# Changing a minibinder against a Brevundimonas DUF952 protein

The target was a DUF952 domain-containing protein from Brevundimonas.

Target sequence: MLTASEWALAEAAGVYAGSDVDRADGFIHLSTDAQLHETARKYYAGQDGLMILTLDADHPPLKALIRWEPSRGGDLFPHIYGDLRAEWVMAARPASVDPDGRLRIEP

Starting binder: PSRLAALLAAARRLLRYASPYKYYNSGRTVHLIKYYYYRFYRRRRRKKKKTKKEEEEEEALALFLLAVARNLLRRLAAQ

Computed backbone of the complex, before any changes:
Amino acid sequence: MLTASEWALAEAAGVYAGSDVDRADGFIHLSTDAQLHETARKYYAGQDGLMILTLDADHPPLKALIRWEPSRGGDLFPHIYGDLRAEWVMAARPASVDPDGRLRIEP
Amino acid sequence: PSRLAALLAAARRLLRYASPYKYYNSGRTVHLIKYYYYRFYRRRRRKKKKTKKEEEEEEALALFLLAVARNLLRRLAAQ
Repeated sequence: MLTASEWALAEAAGVYAGSDVDRADGFIHLSTDAQLHETARKYYAGQDGLMILTLDADHPPLKALIRWEPSRGGDLFPHIYGDLRAEWVMAARPASVDPDGRLRIEP
Repeated sequence: PSRLAALLAAARRLLRYASPYKYYNSGRTVHLIKYYYYRFYRRRRRKKKKTKKEEEEEEALALFLLAVARNLLRRLAAQ
């Protein structure tokens, strides 16, 4: 169980500004259900220690920040123009991607 | 290093308890994949030295994941 001060730090850290790449691009990169497995295969093969955070793209405060924009491959990807708030996350699941690129989400 | 590892382990346990995925299917889910790491249990597998910037990014993500766990637990408790 966490200490009271650890909970206070977590409460204060209820927003996430994205990775270095997200901040450099000016938005947080997301994937749809249809894009998730290919993203995992292309960029995360052989990595464990992953967490998949699931959001509702139609949740009004989040929807107001999402833009659907072409990536460099031409497909439309959802991007958050702003910080991600912890209360928008509906599920968070540990995951890994094997060396063959297969995504495994823990039960 | 033990503090970060403990935070990540706690977040993972809480999220497994609080986060049955299939409950929310609003038809338009989107996903963020983030690397968080339990390297403090698997020290032999790590070859590359992390930069200060990478360590700061990992800490920020770990704290954010704890905030997520707190919110999901509060929703579960409110039922």

All structures and outcomes here were computed by a prediction model, not measured.

## Y35->P

Grafting Y35->P onto the starting binder improved its predicted grip, and this candidate became the parent sequence. Proline, at the end of the binder's strand, lay against target L50 just as tyrosine had. Binder L65 and L66 picked up target M51 and A10 respectively, while binder K34 lost its hydrogen bond to target Y16. Proline restricts the backbone, so it may have steadied the end of the strand.

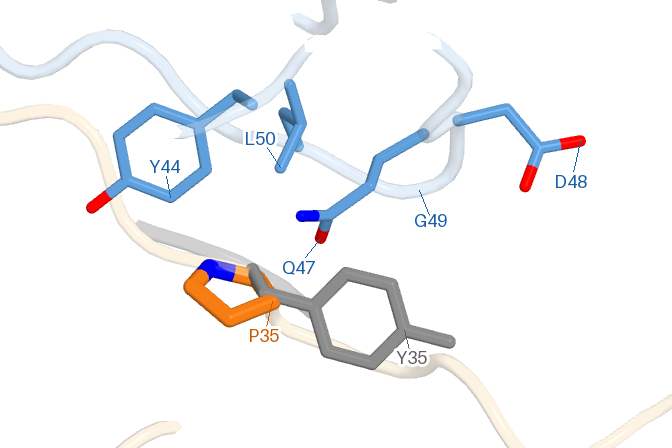
Y35->P near target Y44, G49 and L50, with the old side chain gray, the new one orange and target residues blue. These views use one predicted model apiece and draw its polar contacts as dashes; some don't hold up in repeat predictions, and the text doesn't count them.

## V30->I and L66->F

Together, V30->I and L66->F severely compromised predicted affinity, and both were dropped. In the parent sequence, V30 on the binder's strand nestled among target L30, L55, A57, W68 and P78, while L66 on its second helix touched target L2 and A10. The candidate could not be placed reliably on the target, so there were no new contacts to interpret and no way to divide the blame.

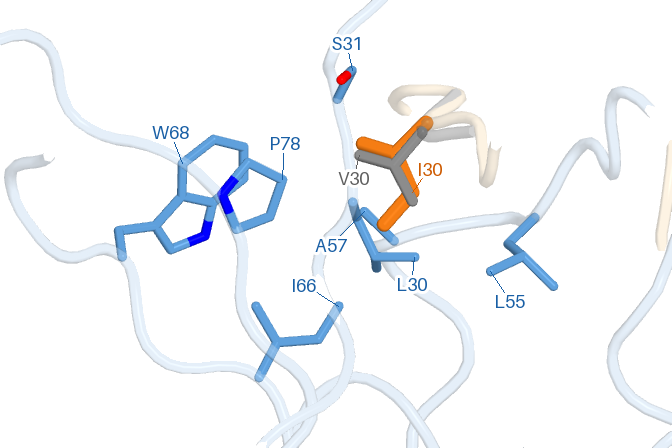
V30->I with target L30, L55, A57, W68 and P78.

## Y36->D and F64->Y

After Y36->D and F64->Y, predicted affinity was lower, so the parent sequence stayed. Binder Y36, just past the strand, had covered target G49, L50 and M51 and made a backbone hydrogen bond with G49. Aspartate held none of this. On the second helix, Y64 kept the phenylalanine's contacts and added a hydrogen bond to the backbone of target L84. Losing the aromatic cover at 36 looked the likelier cause, though neither change was tested alone.

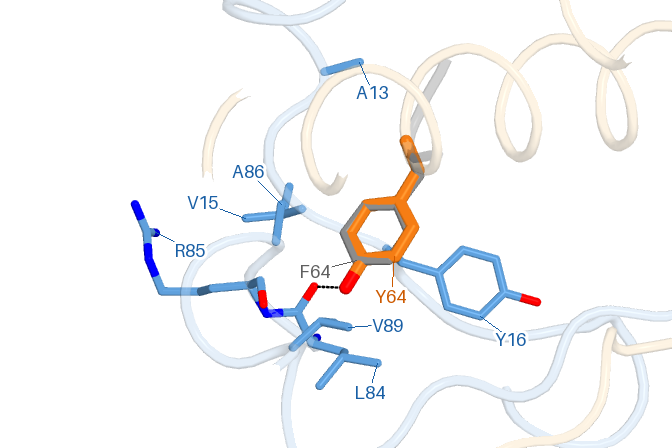
F64->Y beside target V15, Y16, L84, R85 and A86.

## Y41->R and E57->K

For Y41->R with E57->K, the predicted verdict was neutral, and the pair was not kept. Binder loop position 41 had no lasting target contact with either residue. On the second helix, lysine at 57 replaced a like-charge encounter with target D20 by a salt bridge, but gave up a hydrogen bond to that residue's backbone and a contact with target S19. Those effects may have cancelled.

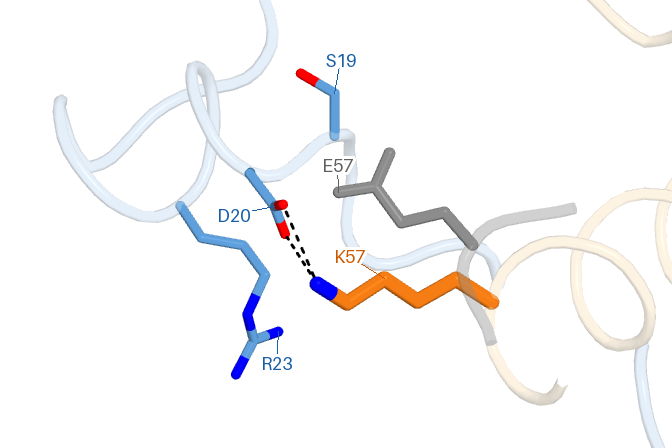
E57->K near target S19, D20 and R23.

## K34->I and E57->K

Taken as a whole, the K34->I and E57->K candidate was predicted to bind more tightly, and it became the parent sequence. On the binder's strand, K34 had a hydrogen bond to target S19 and a salt bridge to target D22. Isoleucine gave these up, kept the backbone pairing with target M51, and packed against target L53 as well as Y16. Binder K57 again bridged to target D20, though close to the positive target R23.

A branched, nonpolar residue suits both a strand and those neighbors, which offered a plausible explanation. Still, K34->I was never isolated, so the gain belonged to the pair.

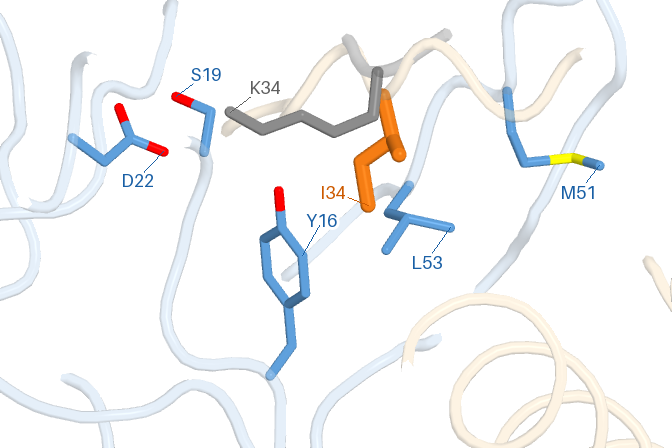
K34->I among target Y16, S19, D22, M51 and L53.

## I33->V

What I33->V did, basically, was leave predicted binding as it was, and isoleucine stayed. The shorter side chain on the binder's strand no longer reached target L36 or A40, but it kept target Y44 and L50 and picked up I52. This hydrophobic patch apparently accepted either branched residue.

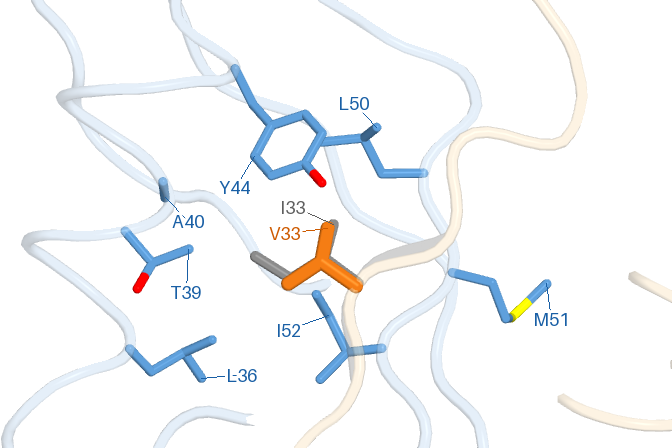
I33->V with target L36, A40, Y44, L50 and I52.

## R3->K and V30->I

Adding R3->K and V30->I to the parent sequence left its modelled grip essentially unchanged, and neither was kept. Lysine on the binder's first helix preserved arginine's salt bridge to target E6. Binder I30 touched the same pocket residues as valine and kept the backbone pairing with target L55. The extra carbon seemed to fit without adding anything.

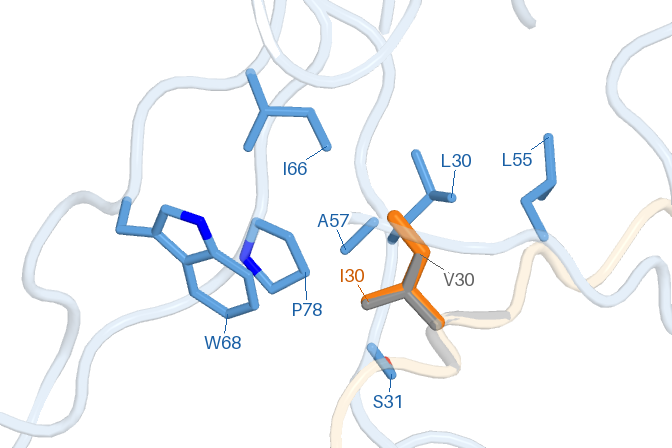
V30->I in the pocket of target L30, L55, A57, W68 and P78.

## Y23->F and R28->A

The Y23->F and R28->A changes spared predicted affinity and were not carried forward. Both sat in the binder loop before the strand. F23 lost the tyrosine's contact with target T54. A28 lost the contact with target W68 and a backbone hydrogen bond to target D58, but still paired with the backbone of target A57. That main-chain pairing may have mattered more than the arginine side chain.

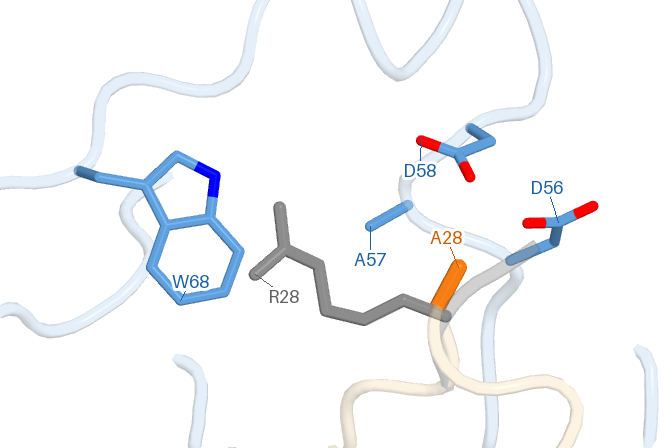
R28->A near target A57, D58 and W68.

## Y21->W and L61->I

After Y21->W and L61->I, computed affinity was about the same, and the parent sequence was retained. Neither aromatic residue at binder loop position 21 settled on the target. On the second helix, L61 had rested against target Y16, whereas isoleucine only grazed it. Binder L32, I34 and F64 also covered that tyrosine in the parent sequence, which perhaps made this contact expendable.

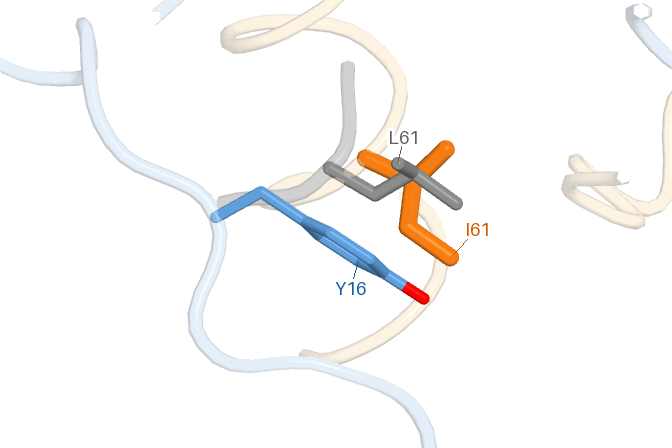
L61->I next to target Y16.

## K57->E and N71->E

K57->E with N71->E drew a neutral predicted verdict, so neither was adopted. Glutamate at binder position 57 formed a salt bridge with target R23 but sat near target D20, the reverse of lysine's situation. With both charges nearby, either residue seemed to get attraction and repulsion together. Further along the helix, binder E71 added contact with target A86 but put a negative charge beside target E87.

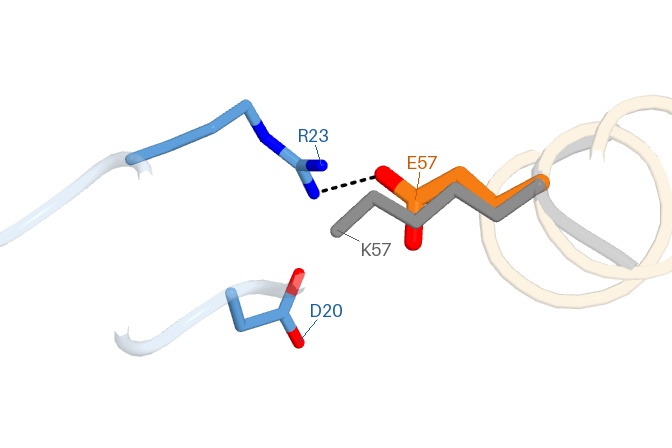
K57->E near target D20 and R23.

## G27->R

Taken alone, G27->R was expected to bind about as tightly as the parent sequence, which stayed in place. Glycine in the binder's loop had only brushed target D56 and D58. Arginine made a salt bridge with target D56 and lay against M90, while binder R28 lost touch with target W68. Surface salt bridges compete with water, which might explain the lack of benefit.

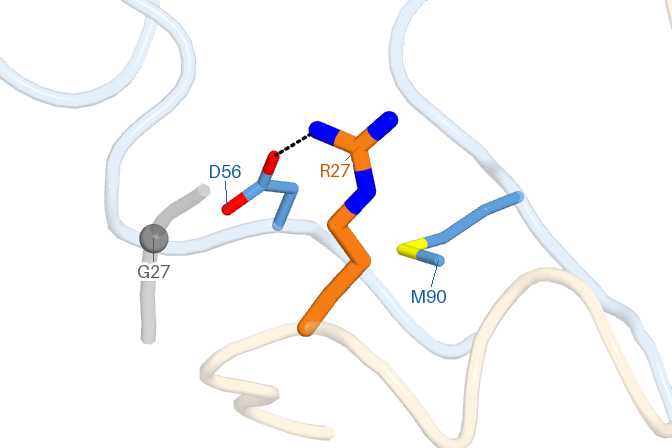
G27->R near target D56 and M90, with the old binder laid onto the new pose.

## L7->R

L7->R basically left modelled binding where it was, and leucine was retained. On the binder's first helix, leucine had leaned on target E6. Arginine formed no salt bridge with that glutamate and merely skimmed target L9, suggesting that this position contributed little.

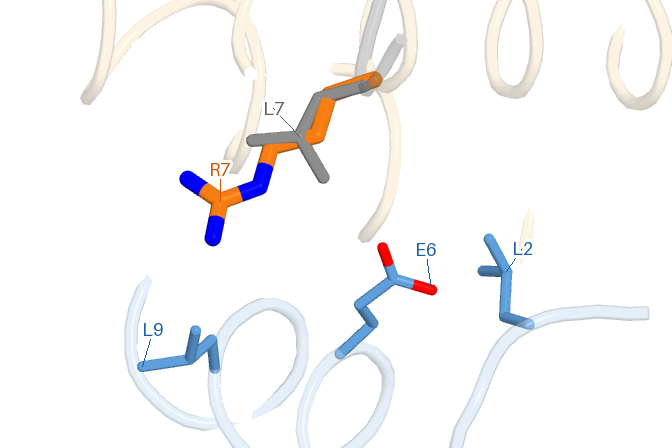
L7->R near target L2, E6 and L9.

## L32->A

Putting L32->A into the parent sequence made no real difference to its predicted grip, and the change was not kept. Leucine on the binder's strand had contacted target Y16, I28, L30 and L53. Alanine lost all of that packing and retained only the backbone pairing with target L53. Small gains and losses appeared elsewhere, but the contacts did not explain why this was tolerated.

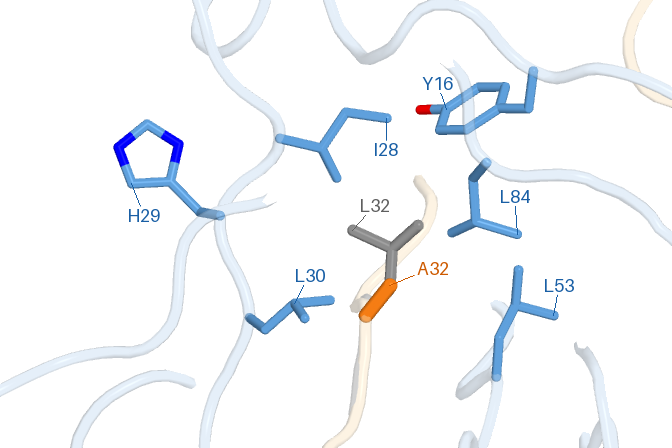
L32->A with target Y16, I28, L30 and L53.

## A6->R and V68->I

The combination of A6->R and V68->I boosted predicted affinity and became the parent sequence. On the binder's first helix, A6 had made no stable contact, whereas arginine formed a salt bridge with target E6. On the second helix, I68 kept valine's contacts with target A86 and V89 and extended to L53, which binder F64 stopped touching. The backbone of binder P20 also gained a hydrogen bond to target R93. Charge pairing and fuller hydrophobic packing were both plausible contributors, and this candidate could not separate them.

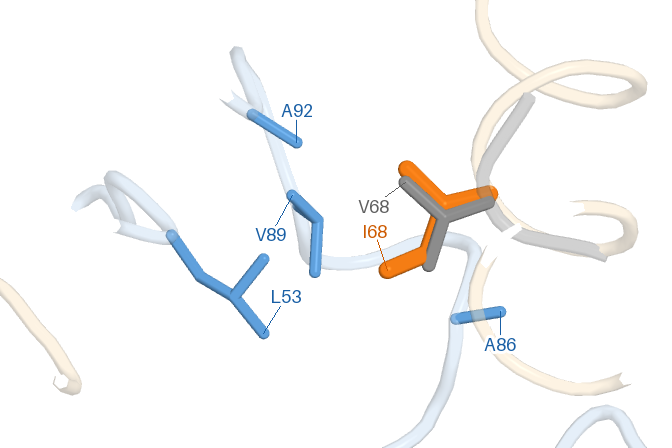
V68->I among target L53, A86, V89 and A92.

## V30->I

After V30->I by itself, predicted affinity was the same, and valine stayed. Binder I30 again reproduced valine's contacts with target L30, L55, A57, W68 and P78, along with the backbone pairing. The pocket appeared to accommodate either residue, making this change alone an unlikely cause of the earlier collapse with L66->F.

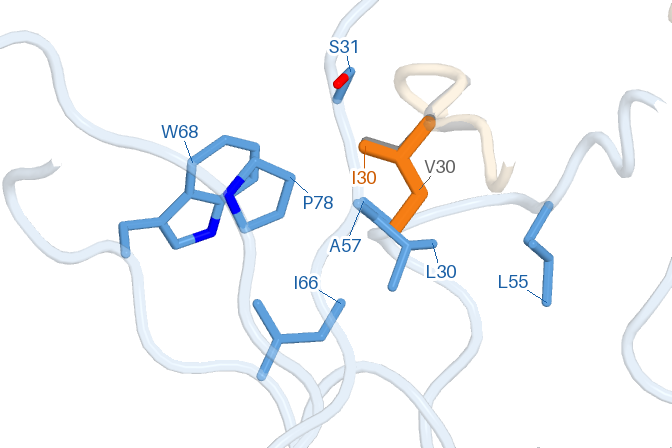
V30->I surrounded by target L30, L55, A57, W68 and P78.

## G27->R

On the updated parent sequence, the computed verdict for G27->R was neutral, and glycine was kept. Arginine in the binder's loop once more bridged to target D56 and touched M90, where glycine had made only glancing contact with the target. The salt bridge was reproducible but brought no clear gain on either background.

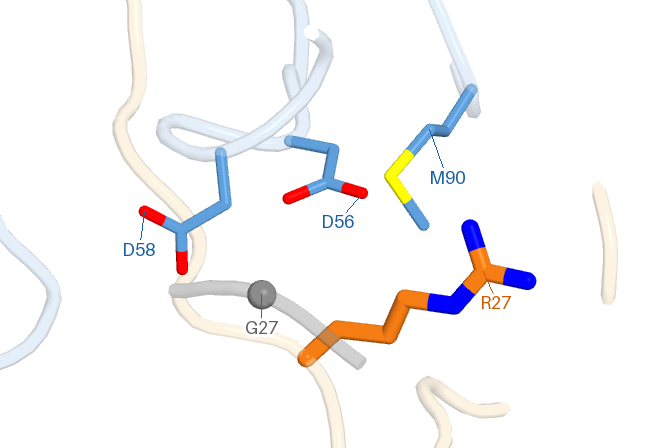
G27->R beside target D56, D58 and M90.

## G27->R and L66->F

The candidate with G27->R and L66->F was expected to bind less tightly than the parent sequence and was discarded. Binder R27 made its usual contacts. Binder F66 touched target A10 as well as L2, but binder A10 lost its own contact with target L2, and binder P20 lost its hydrogen bond to target R93. Since G27->R alone had been neutral, L66->F was the likely culprit. The rigid ring may have disturbed how the binder's helices sat around target L2.

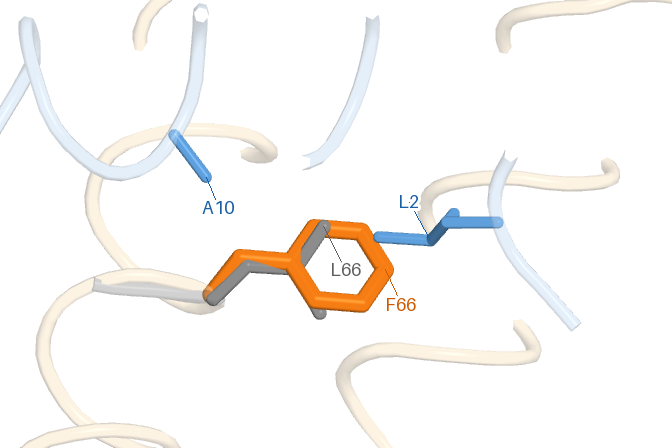
L66->F near target L2 and A10.

## V30->I and L66->F

What V30->I and L66->F did on this parent sequence was reduce predicted binding, and both were dropped. Binder I30 held its pocket, but F66 had no consistent target contact where leucine had touched target L2. On the first helix, binder A10 and L14 lost target L2 and W7 respectively. With V30->I neutral by itself, the evidence again pointed to phenylalanine, which was present in every candidate changed at 66, each time with a predicted loss.

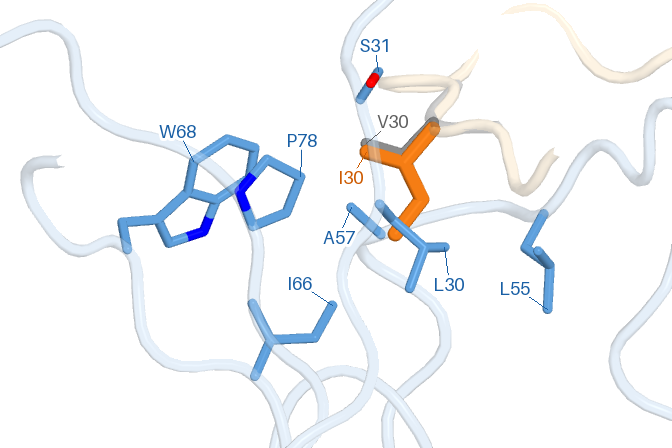
V30->I against target L30, L55, A57, W68 and P78.

## Y21->P

Grafting Y21->P onto the parent sequence left its predicted grip about the same, so tyrosine remained. Both residues hardly touched target R93. Along with the earlier tryptophan result, this suggested that binder loop position 21 was permissive.

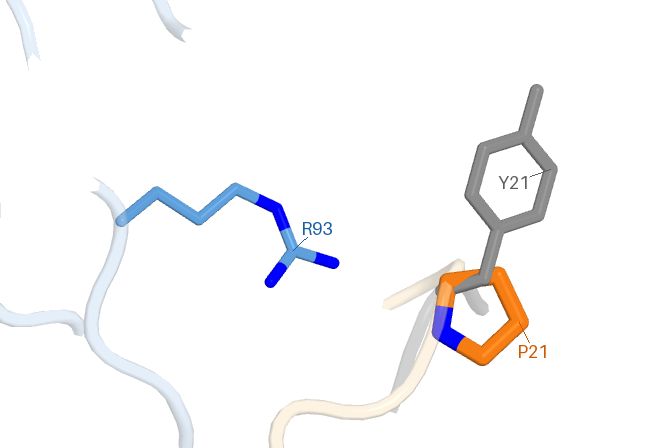
Y21->P near target R93.

## The best design and what this target wants

The best design carried A6->R, K34->I, Y35->P, E57->K and V68->I. It was predicted to bind far better than the starting binder, with a confidently modelled interface.

Final binder: PSRLARLLAAARRLLRYASPYKYYNSGRTVHLIIPYYYRFYRRRRRKKKKTKKEEEKEEALALFLLAIARNLLRRLAAQ

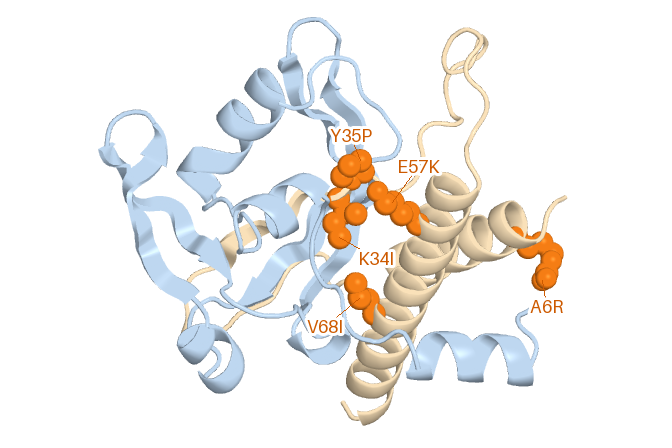
The whole final complex, with the target pale blue, the binder pale orange and the side chains that differ from the start as orange spheres.

The predictions favored a binder strand that paired with the target's backbone, running from binder 28 to 37 with its flanking loop residues. Along it, they supported valine or isoleucine at 30 and 33, isoleucine at 34 facing target Y16 and L53, and proline at 35, the only change that improved the prediction by itself. Binder H31 hydrogen-bonded to target D33 and T54 but was never varied. Binder L32 was well packed, yet alanine was tolerated there.

The helices supplied the other main contacts: binder F64 against target V15, Y16 and L84, I68 against target L53, A86 and V89, and L66 against target L2. Binder R6 faced target E6, and K57 faced target D20. The changes at 34 and 57, like those at 6 and 68, were supported only as pairs.

The predictions argued against phenylalanine at binder 66 and, less certainly, against trading the aromatic Y36 for aspartate. They gave little reason to add a surface salt bridge at 27, or to vary loop positions 21 and 41.